# Tuning a nanobody against a bacterial transporter

The target was a bacterial transporter, or possibly one domain of it: MEQQSKDPLHGKRLDAILEELVEYYNGFEKLGEQINIKCFTDNPSISSSLKFLRKTPWARTKVESLYLFVLRQKKRDKGN

The starting binder was a nanobody (VHH) of 120 residues: QWQLVESGGGLVQAGGSLRLSCTASGFTVSDYIMAWYRQTAGNEREWVAFIDGNDYADYAKSVKGRFTISRDNAKNTVYLQMNSLKPEDTAVYYCATQVFDEDDRLKLHWGQGTPVTVSS

Predicted structure:
């Protein structure tokens, strides 16, 4: 069952994380500048990126880390 | 198949230090966000610290400035250096990593825990 956790990523879906990142950076081009991997630079789409990320743990970690960075930025911006 | 094994726990006096280790097998620690949690009797596990694949680390407010998380990729091991220990730090400490389940949801994969007792 879901355990109570302060982990901001607990229970988050990979597709939701990816969609939020693409929205935050206004597209795959800018996202690919943050994380330079082929699923973001070579004919990128949500679907193709999900397929690659499901199979590639090191790439998922970069995505998760960037998402945590984005959450910190959003929190700081709201604190103003 | 995936295993996290914590060690280094024990009894220490307040003000003392301990270094916990978490050795992974079945995966490479630098490919995952690695975290430490702790649990006191009758309570839920609480987050302590994490380190990501780019060596960015962050800490719970209660331990910031006293605890340091680090990683040794050659040994596939994550450390928690605990300084200036207080009786409130008494807990079982767990190493954890975040993994996606079959529904692409992040969940925690846990080690067995290592107990730490800080005497006053």
């Amino acid at each position: 069952m879901e355990q109570q956790s302060k982990d901001p990523l607990h229970g988050k879906r990979l597709d939701a994380i990816l969609e939020e990142l693409v929205e935050y950076y206004n597209g795959f081009e800018k996202l690919g500048e943050q994380i330079n991997i082929k699923c973001f630079t070579d004919n990128p789409s949500i679907s193709s990126s999900l397929k690659f990320l499901r199979k590639t743990p090191w790439a998922r970690t970069k995505v998760e880390s960037l998402y945590l960075f984005v959450l910190r930025q959003k929190k700081r911006d709201k604190g103003n | 198949q995936w295993q996290l094994v914590e060690s280094g726990g024990g009894l220490v006096q307040a003000g003392g230090s301990l270094r916990l280790s978490c050795t992974a097998s079945g995966f490479t620690v630098s490919d995952y966000i690695m975290a430490w949690y702790r649990q006191t009797a009758g309570n839920e596990r609480e987050w302590v610290a994490f380190i990501d694949g780019n060596d960015y680390a962050d800490y719970a407010k209660s331990v910031k400035g006293r605890f340091t998380i680090s990683r040794d990729n050659a040994k596939n091991t994550v450390y928690l250096q605990m300084n200036s220990l207080k009786p409130e730090d008494t807990a079982v400490y767990y190493c954890a990593t975040q993994v996606f389940d079959e529904d692409d949801r992040l969940k925690l994969h846990w080690g067995q825990g290592t107990p730490v007792t800080v005497s006053s």

The site on the target included loop residues near the N-terminus, among them D7, P8, L9, K12 and R13. Helices supplied the rest, mixing hydrophobic side chains (L14, I17, W58, L68) with polar and charged ones (D15, R54, R60, E64, S65, R72). Numbering runs sequentially along each chain and follows no antibody scheme.

Every structure and binding outcome described here was computed, not measured. Each step made one mutation in the baseline, meaning the best design up to that point. The starting design, which was the first baseline, could not be placed reliably on the target.

## Step 1: L106->I

Versus the baseline, the L106->I variant was predicted to bind about equally well. The mutation, in CDR3, kept the side chain's size and hydrophobicity but moved its branch closer to the backbone. Neither version had a dependable position on the target, so there were no contacts to compare, and the baseline kept L106.

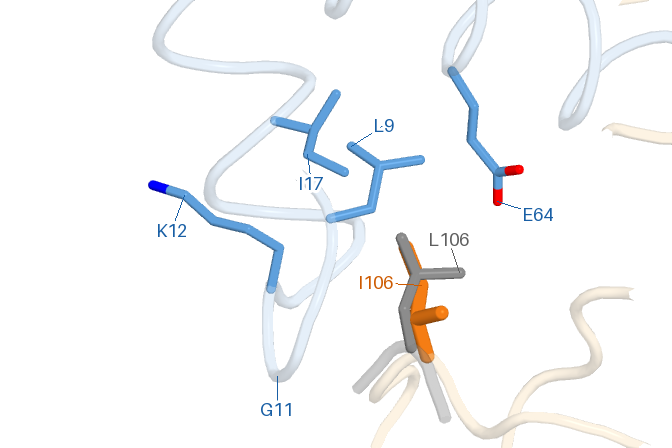
Binder mutation L106->I, with the old side chain in gray, the new one in orange, and target residues including L9, K12 and I17 in blue. These views use one predicted model apiece and draw its polar contacts as dashes; the text follows the consensus of the predictions, so the two can differ.

## Step 2: Q98->M

Q98->M in the binder's CDR3 was expected to leave affinity roughly intact. Methionine replaced a polar amide with a flexible, nonpolar side chain of similar length. The arrangement of the complex remained uncertain, and the mutation was not carried forward.

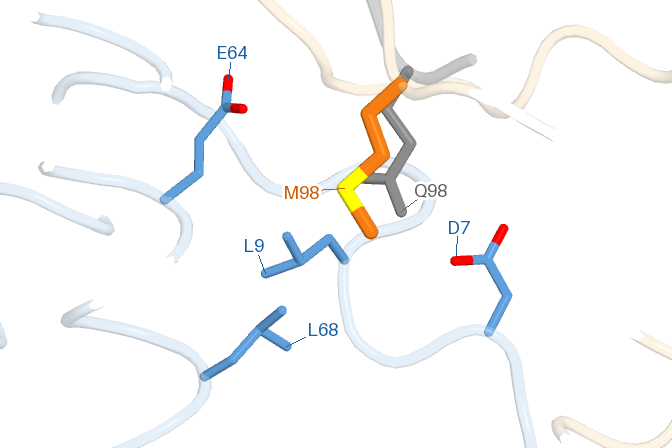
Binder mutation Q98->M with target residues D7, L9, E64 and L68.

## Step 3: G53->T

G53->T left predicted affinity about where it was. Threonine added a small, branched side chain to CDR2, a change that generally restricts the backbone. The binder still had no well-defined placement from which to read contacts, and G53 stayed.

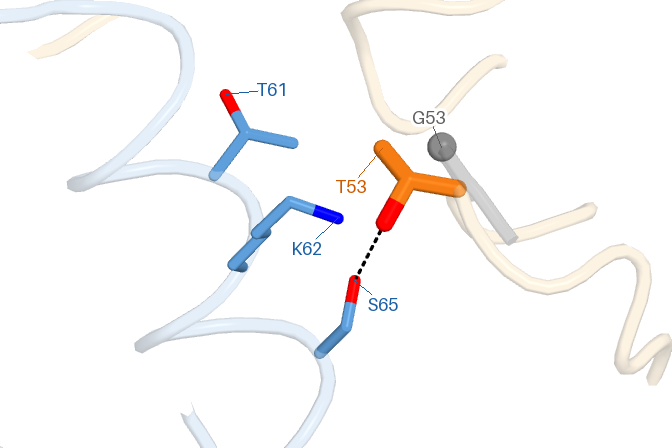
Binder mutation G53->T with target residues T61, K62 and S65.

## Step 4: D58->F

Relative to the baseline, D58->F strengthened the modelled association with the target. The complex now took on a credible arrangement, with F58 of the binder's CDR2 resting against target P8 and L68. Both are nonpolar, so they probably suited an aromatic ring better than a carboxylate, which is costly to remove from water. This variant became the baseline.

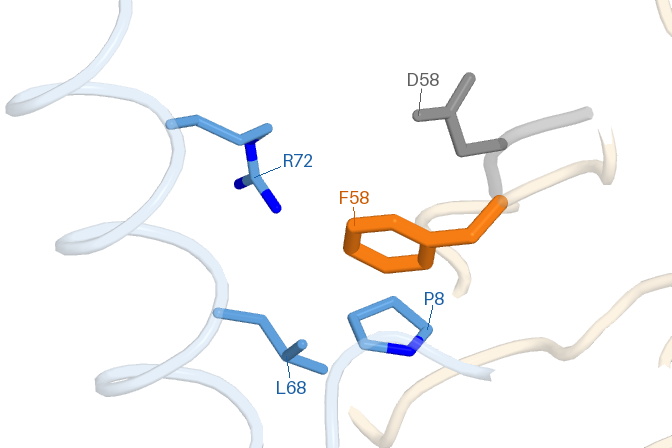
Binder mutation D58->F with target residues P8, L68 and R72.

## Step 5: L106->I

Predicted affinity after L106->I, now made alongside F58, stood above that of the baseline. Leucine had touched target L9, whereas isoleucine reached both L9 and K12, perhaps because its branching fitted this loop better. The mutation was kept. It had made no evident difference in step 1, which suggests that a small packing change may count only once the binder is properly seated.

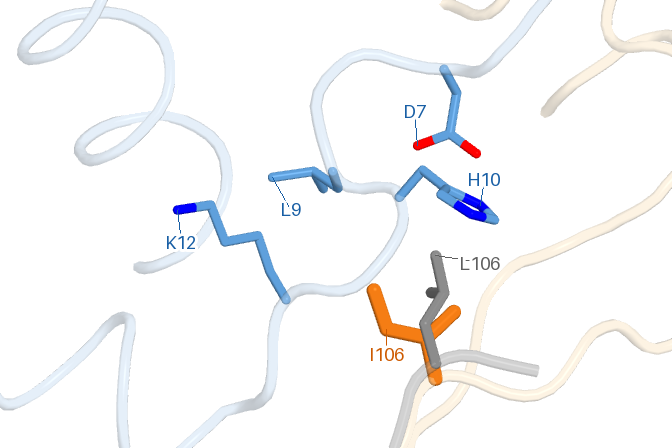
Binder mutation L106->I with target residues D7, L9, H10 and K12.

## Step 6: F58->M

F58->M in CDR2 strongly disfavored predicted binding. Methionine held on to target L68 but no longer reached P8. Elsewhere, binder D31 left target W58, binder F50 left target L9, and the backbone of binder G53 lost its hydrogen bond to target S65.

New contacts, including hydrogen bonds from binder D52 and Y56 to target S65 and R72 respectively, did not make up the difference. Hydrophobicity alone was apparently not enough at position 58, where a broad, rigid ring may have been needed to span the proline and leucine. F58 was retained.

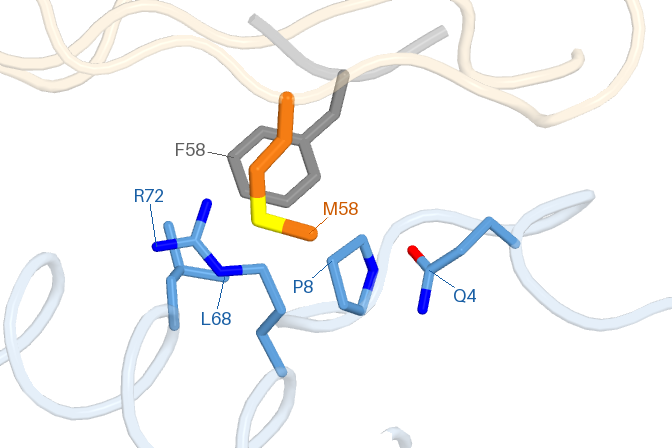
Binder mutation F58->M with target residues Q4, P8, L68 and R72.

## Step 7: D52->E

The D52->E variant was predicted to bind better than the baseline. Aspartate at this CDR2 position had simply lain against target S65. Glutamate formed a hydrogen bond with that serine and also touched target L68, so its extra methylene plausibly provided both reach and packing surface.

Binder F100 also gained contact with target I17. The gain came even though binder D31 parted from target W58, and binder Y37 and Q98 lost hydrogen bonds to target D7. E52 joined the baseline.

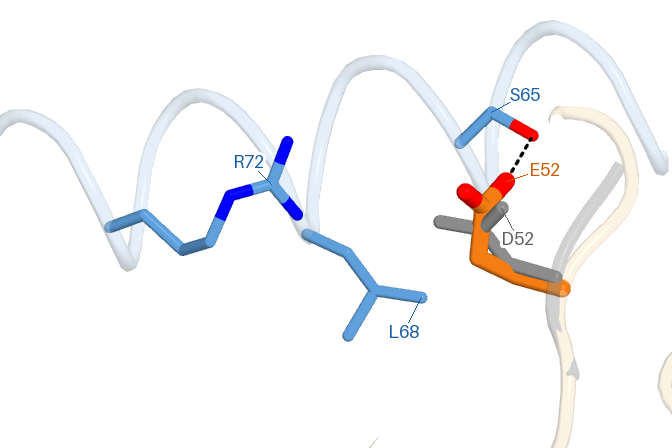
Binder mutation D52->E with target residues S65, L68 and R72.

## Step 8: F58->D

F58->D, a return to the starting residue, was expected to lower affinity sharply. Where the ring had met target P8 and L68, aspartate found no lasting partner. Binder W47 also came away from target D7 and P8, and binder F50 from D7, although binder I106 gained a backbone hydrogen bond with target K12. The ring therefore seemed to help the binder's other aromatic residues sit against the loop. The baseline kept F58.

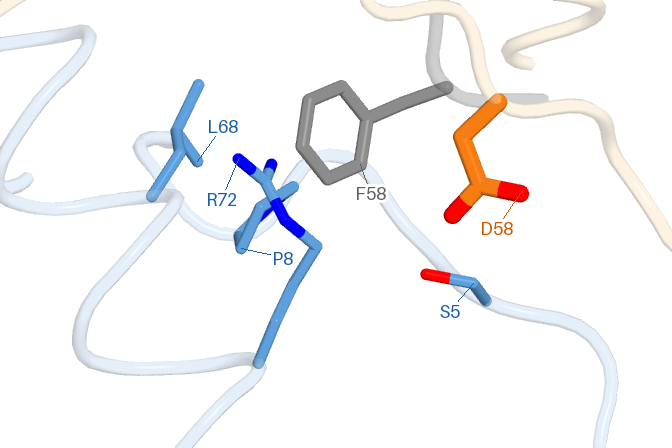
Binder mutation F58->D with target residues S5, P8, L68 and R72.

## Step 9: Y56->N

Y56->N greatly weakened predicted affinity. The CDR2 tyrosine had lain against target R72, and with asparagine the binder could no longer be placed with any certainty. Aromatic rings pair well with the flat, positively charged end of arginine, and a short amide probably could not offer the same surface. The mutation was dropped.

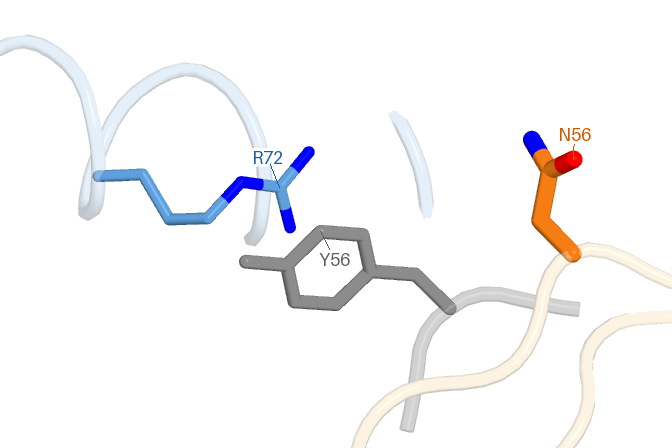
Binder mutation Y56->N with target residue R72.

## Step 10: Y56->L

Relative to the baseline, Y56->L weakened the modelled association by a wide margin. Leucine only grazed target R72, the tyrosine's partner. Binder F50, E52 and F58 also lost their respective contacts with target L9, L68 and P8, while binder R105 and I106 made new ones along target G11 to R13. Since a nonpolar replacement fared poorly just as a polar one had, the aromatic side chain itself seemed to matter. Y56 stayed.

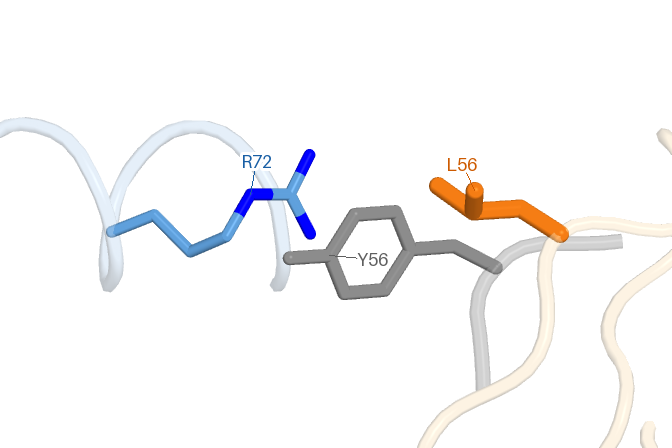
Binder mutation Y56->L with target residue R72.

## Step 11: F100->Y

Computed affinity after F100->Y rose above that of the baseline. The CDR3 phenylalanine had sat among target R13, L14, I17, R60 and E64. Tyrosine gave up R13 and I17, kept the others and added a hydrogen bond to E64. A ring bearing a hydroxyl likely suited this patch, where a carboxylate bordered nonpolar surface.

Elsewhere, binder Y37 regained its hydrogen bond to target D7, and binder I106 picked up contact with target K12. Y100 was carried forward.

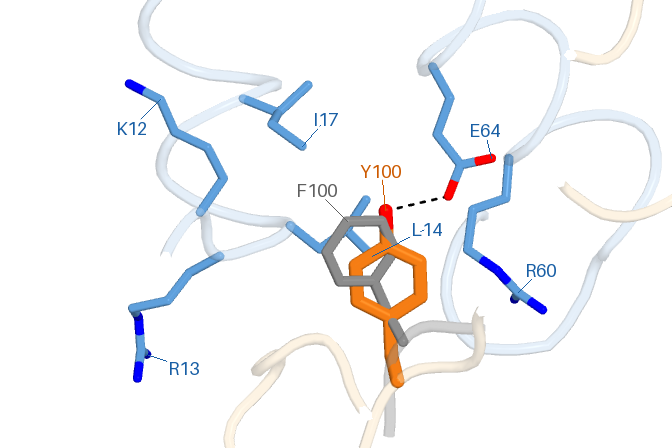
Binder mutation F100->Y with target residues including L14, I17, R60 and E64.

## Step 12: F50->Y

F50->Y in CDR2 was strongly unfavorable for predicted binding. Phenylalanine had contacted target D7, P8 and L68. Tyrosine kept only L68 of these and formed a hydrogen bond to target R72. Meanwhile binder W47 and F58 lost target P8, and binder Y56 lost R72, though binder D31 and R105 gained contacts elsewhere.

The same added hydroxyl that helped at position 100 seemed here to disturb a whole aromatic cluster. A new hydrogen bond has to be weighed against the packing it displaces. F50 was retained.

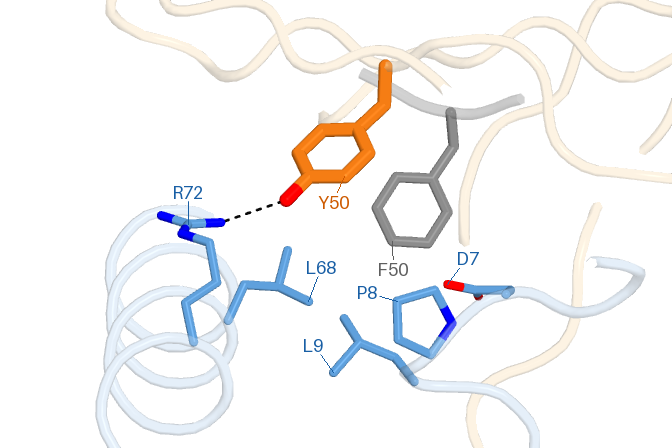
Binder mutation F50->Y with target residues D7, P8, L9, L68 and R72.

## Step 13: D104->E

Versus the baseline, the D104->E variant was predicted to bind far worse. Both versions of this CDR3 residue made a backbone-to-backbone hydrogen bond with target L14 and a salt bridge with target R54. The longer glutamate leaned on R54 in place of L14 and was no longer close to the like charge of target D15. Lost packing against L14 may have contributed, but these modest changes did not explain so large a drop. D104 stayed.

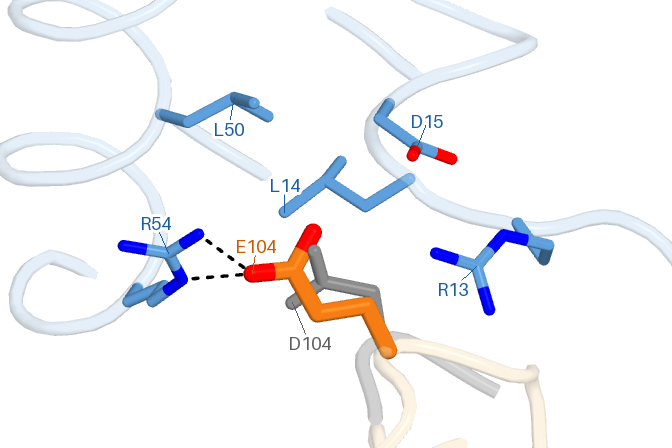
Binder mutation D104->E with target residues including L14, D15 and R54.

## Step 14: Y56->D

Y56->D in the binder was expected to lower affinity severely. Aspartate lost the tyrosine's contact with target R72 and made no consistent replacement. The binder shifted, taking its W47 away from target K6, D7 and P8, while its D31, Q98 and R105 found new contacts.

An acid near an arginine might suggest a salt bridge, but none appeared. Like asparagine and leucine, aspartate probably lacked the reach and flat surface of the ring. The baseline was unchanged.

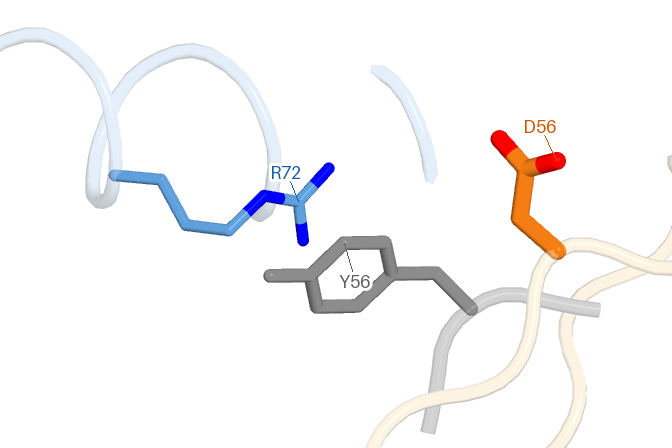
Binder mutation Y56->D with target residue R72.

## Step 15: R105->D

R105->D weakened predicted affinity for the target. The CDR3 arginine had been close to the like charge of target R13, and aspartate turned that pairing into a salt bridge. This looked favorable locally, so the contacts did not account for the result. One possibility is that another acid was poorly tolerated directly after the binder's acidic run from D101 to D104. R105 was kept.

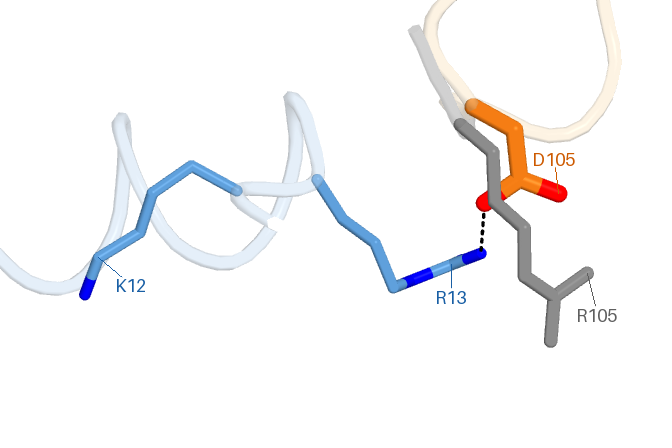
Binder mutation R105->D with target residues K12 and R13.

## Step 16: V99->D

Relative to the baseline, V99->D strengthened the predicted association. The CDR3 valine had no regular partner on the target, whereas aspartate formed a salt bridge with target R60. Binder D104 also gained contact with target D15, while binder Y37 lost its hydrogen bond to target D7 and binder I106 left target K12. The benefit probably came from giving a previously unengaged position a complementary charge. D99 was adopted.

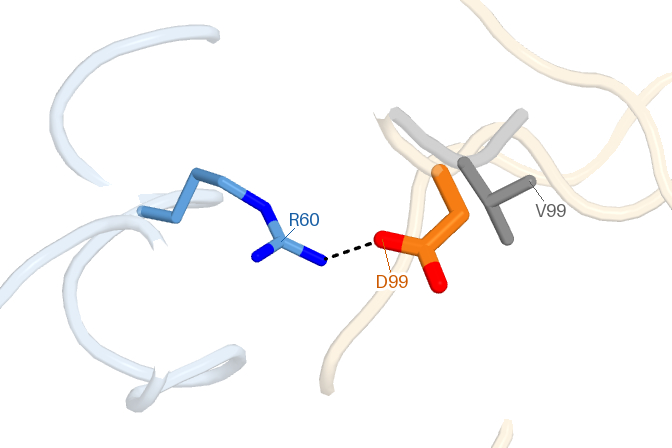
Binder mutation V99->D with target residue R60.

## The design with D52->E/D58->F/V99->D/F100->Y/L106->I

The best design of the series carried D52->E/D58->F/V99->D/F100->Y/L106->I. It was predicted to bind far better than the start, and its interface was modelled with confidence.

Its sequence was: QWQLVESGGGLVQAGGSLRLSCTASGFTVSDYIMAWYRQTAGNEREWVAFIEGNDYAFYAKSVKGRFTISRDNAKNTVYLQMNSLKPEDTAVYYCATQDYDEDDRIKLHWGQGTPVTVSS

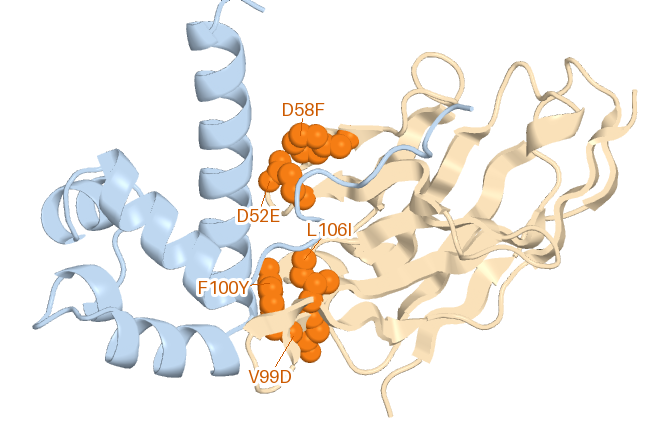
The whole final complex, with the target in pale blue, the binder in pale orange, and the side chains that differ from the start as orange spheres.

## What this target wants from a binder

The predictions favored an aromatic surface against target P8, L68 and R72. Binder F50 and F58 each spanned the proline and leucine, Y56 lay against the arginine, and framework W47 covered target S5 to P8. Beside this cluster, glutamate was preferred to aspartate at binder position 52, where it joined the G53 backbone in hydrogen bonding to target S65.

In CDR3, the predictions favored well-placed polar groups: aspartate at 99 for target R60, tyrosine at 100 for target E64, and the short aspartate at 104 beside target L14 and R54. Isoleucine was preferred at 106, against target L9, once F58 was present.

The changes to avoid, by these predictions, were replacing the rings at binder positions 56 and 58 with nonaromatic side chains, adding a hydroxyl at 50, lengthening the acid at 104 and, less severely, reversing the charge at 105. A new hydrogen bond or salt bridge did not by itself ensure better predicted binding, particularly when the aromatic packing around it was lost.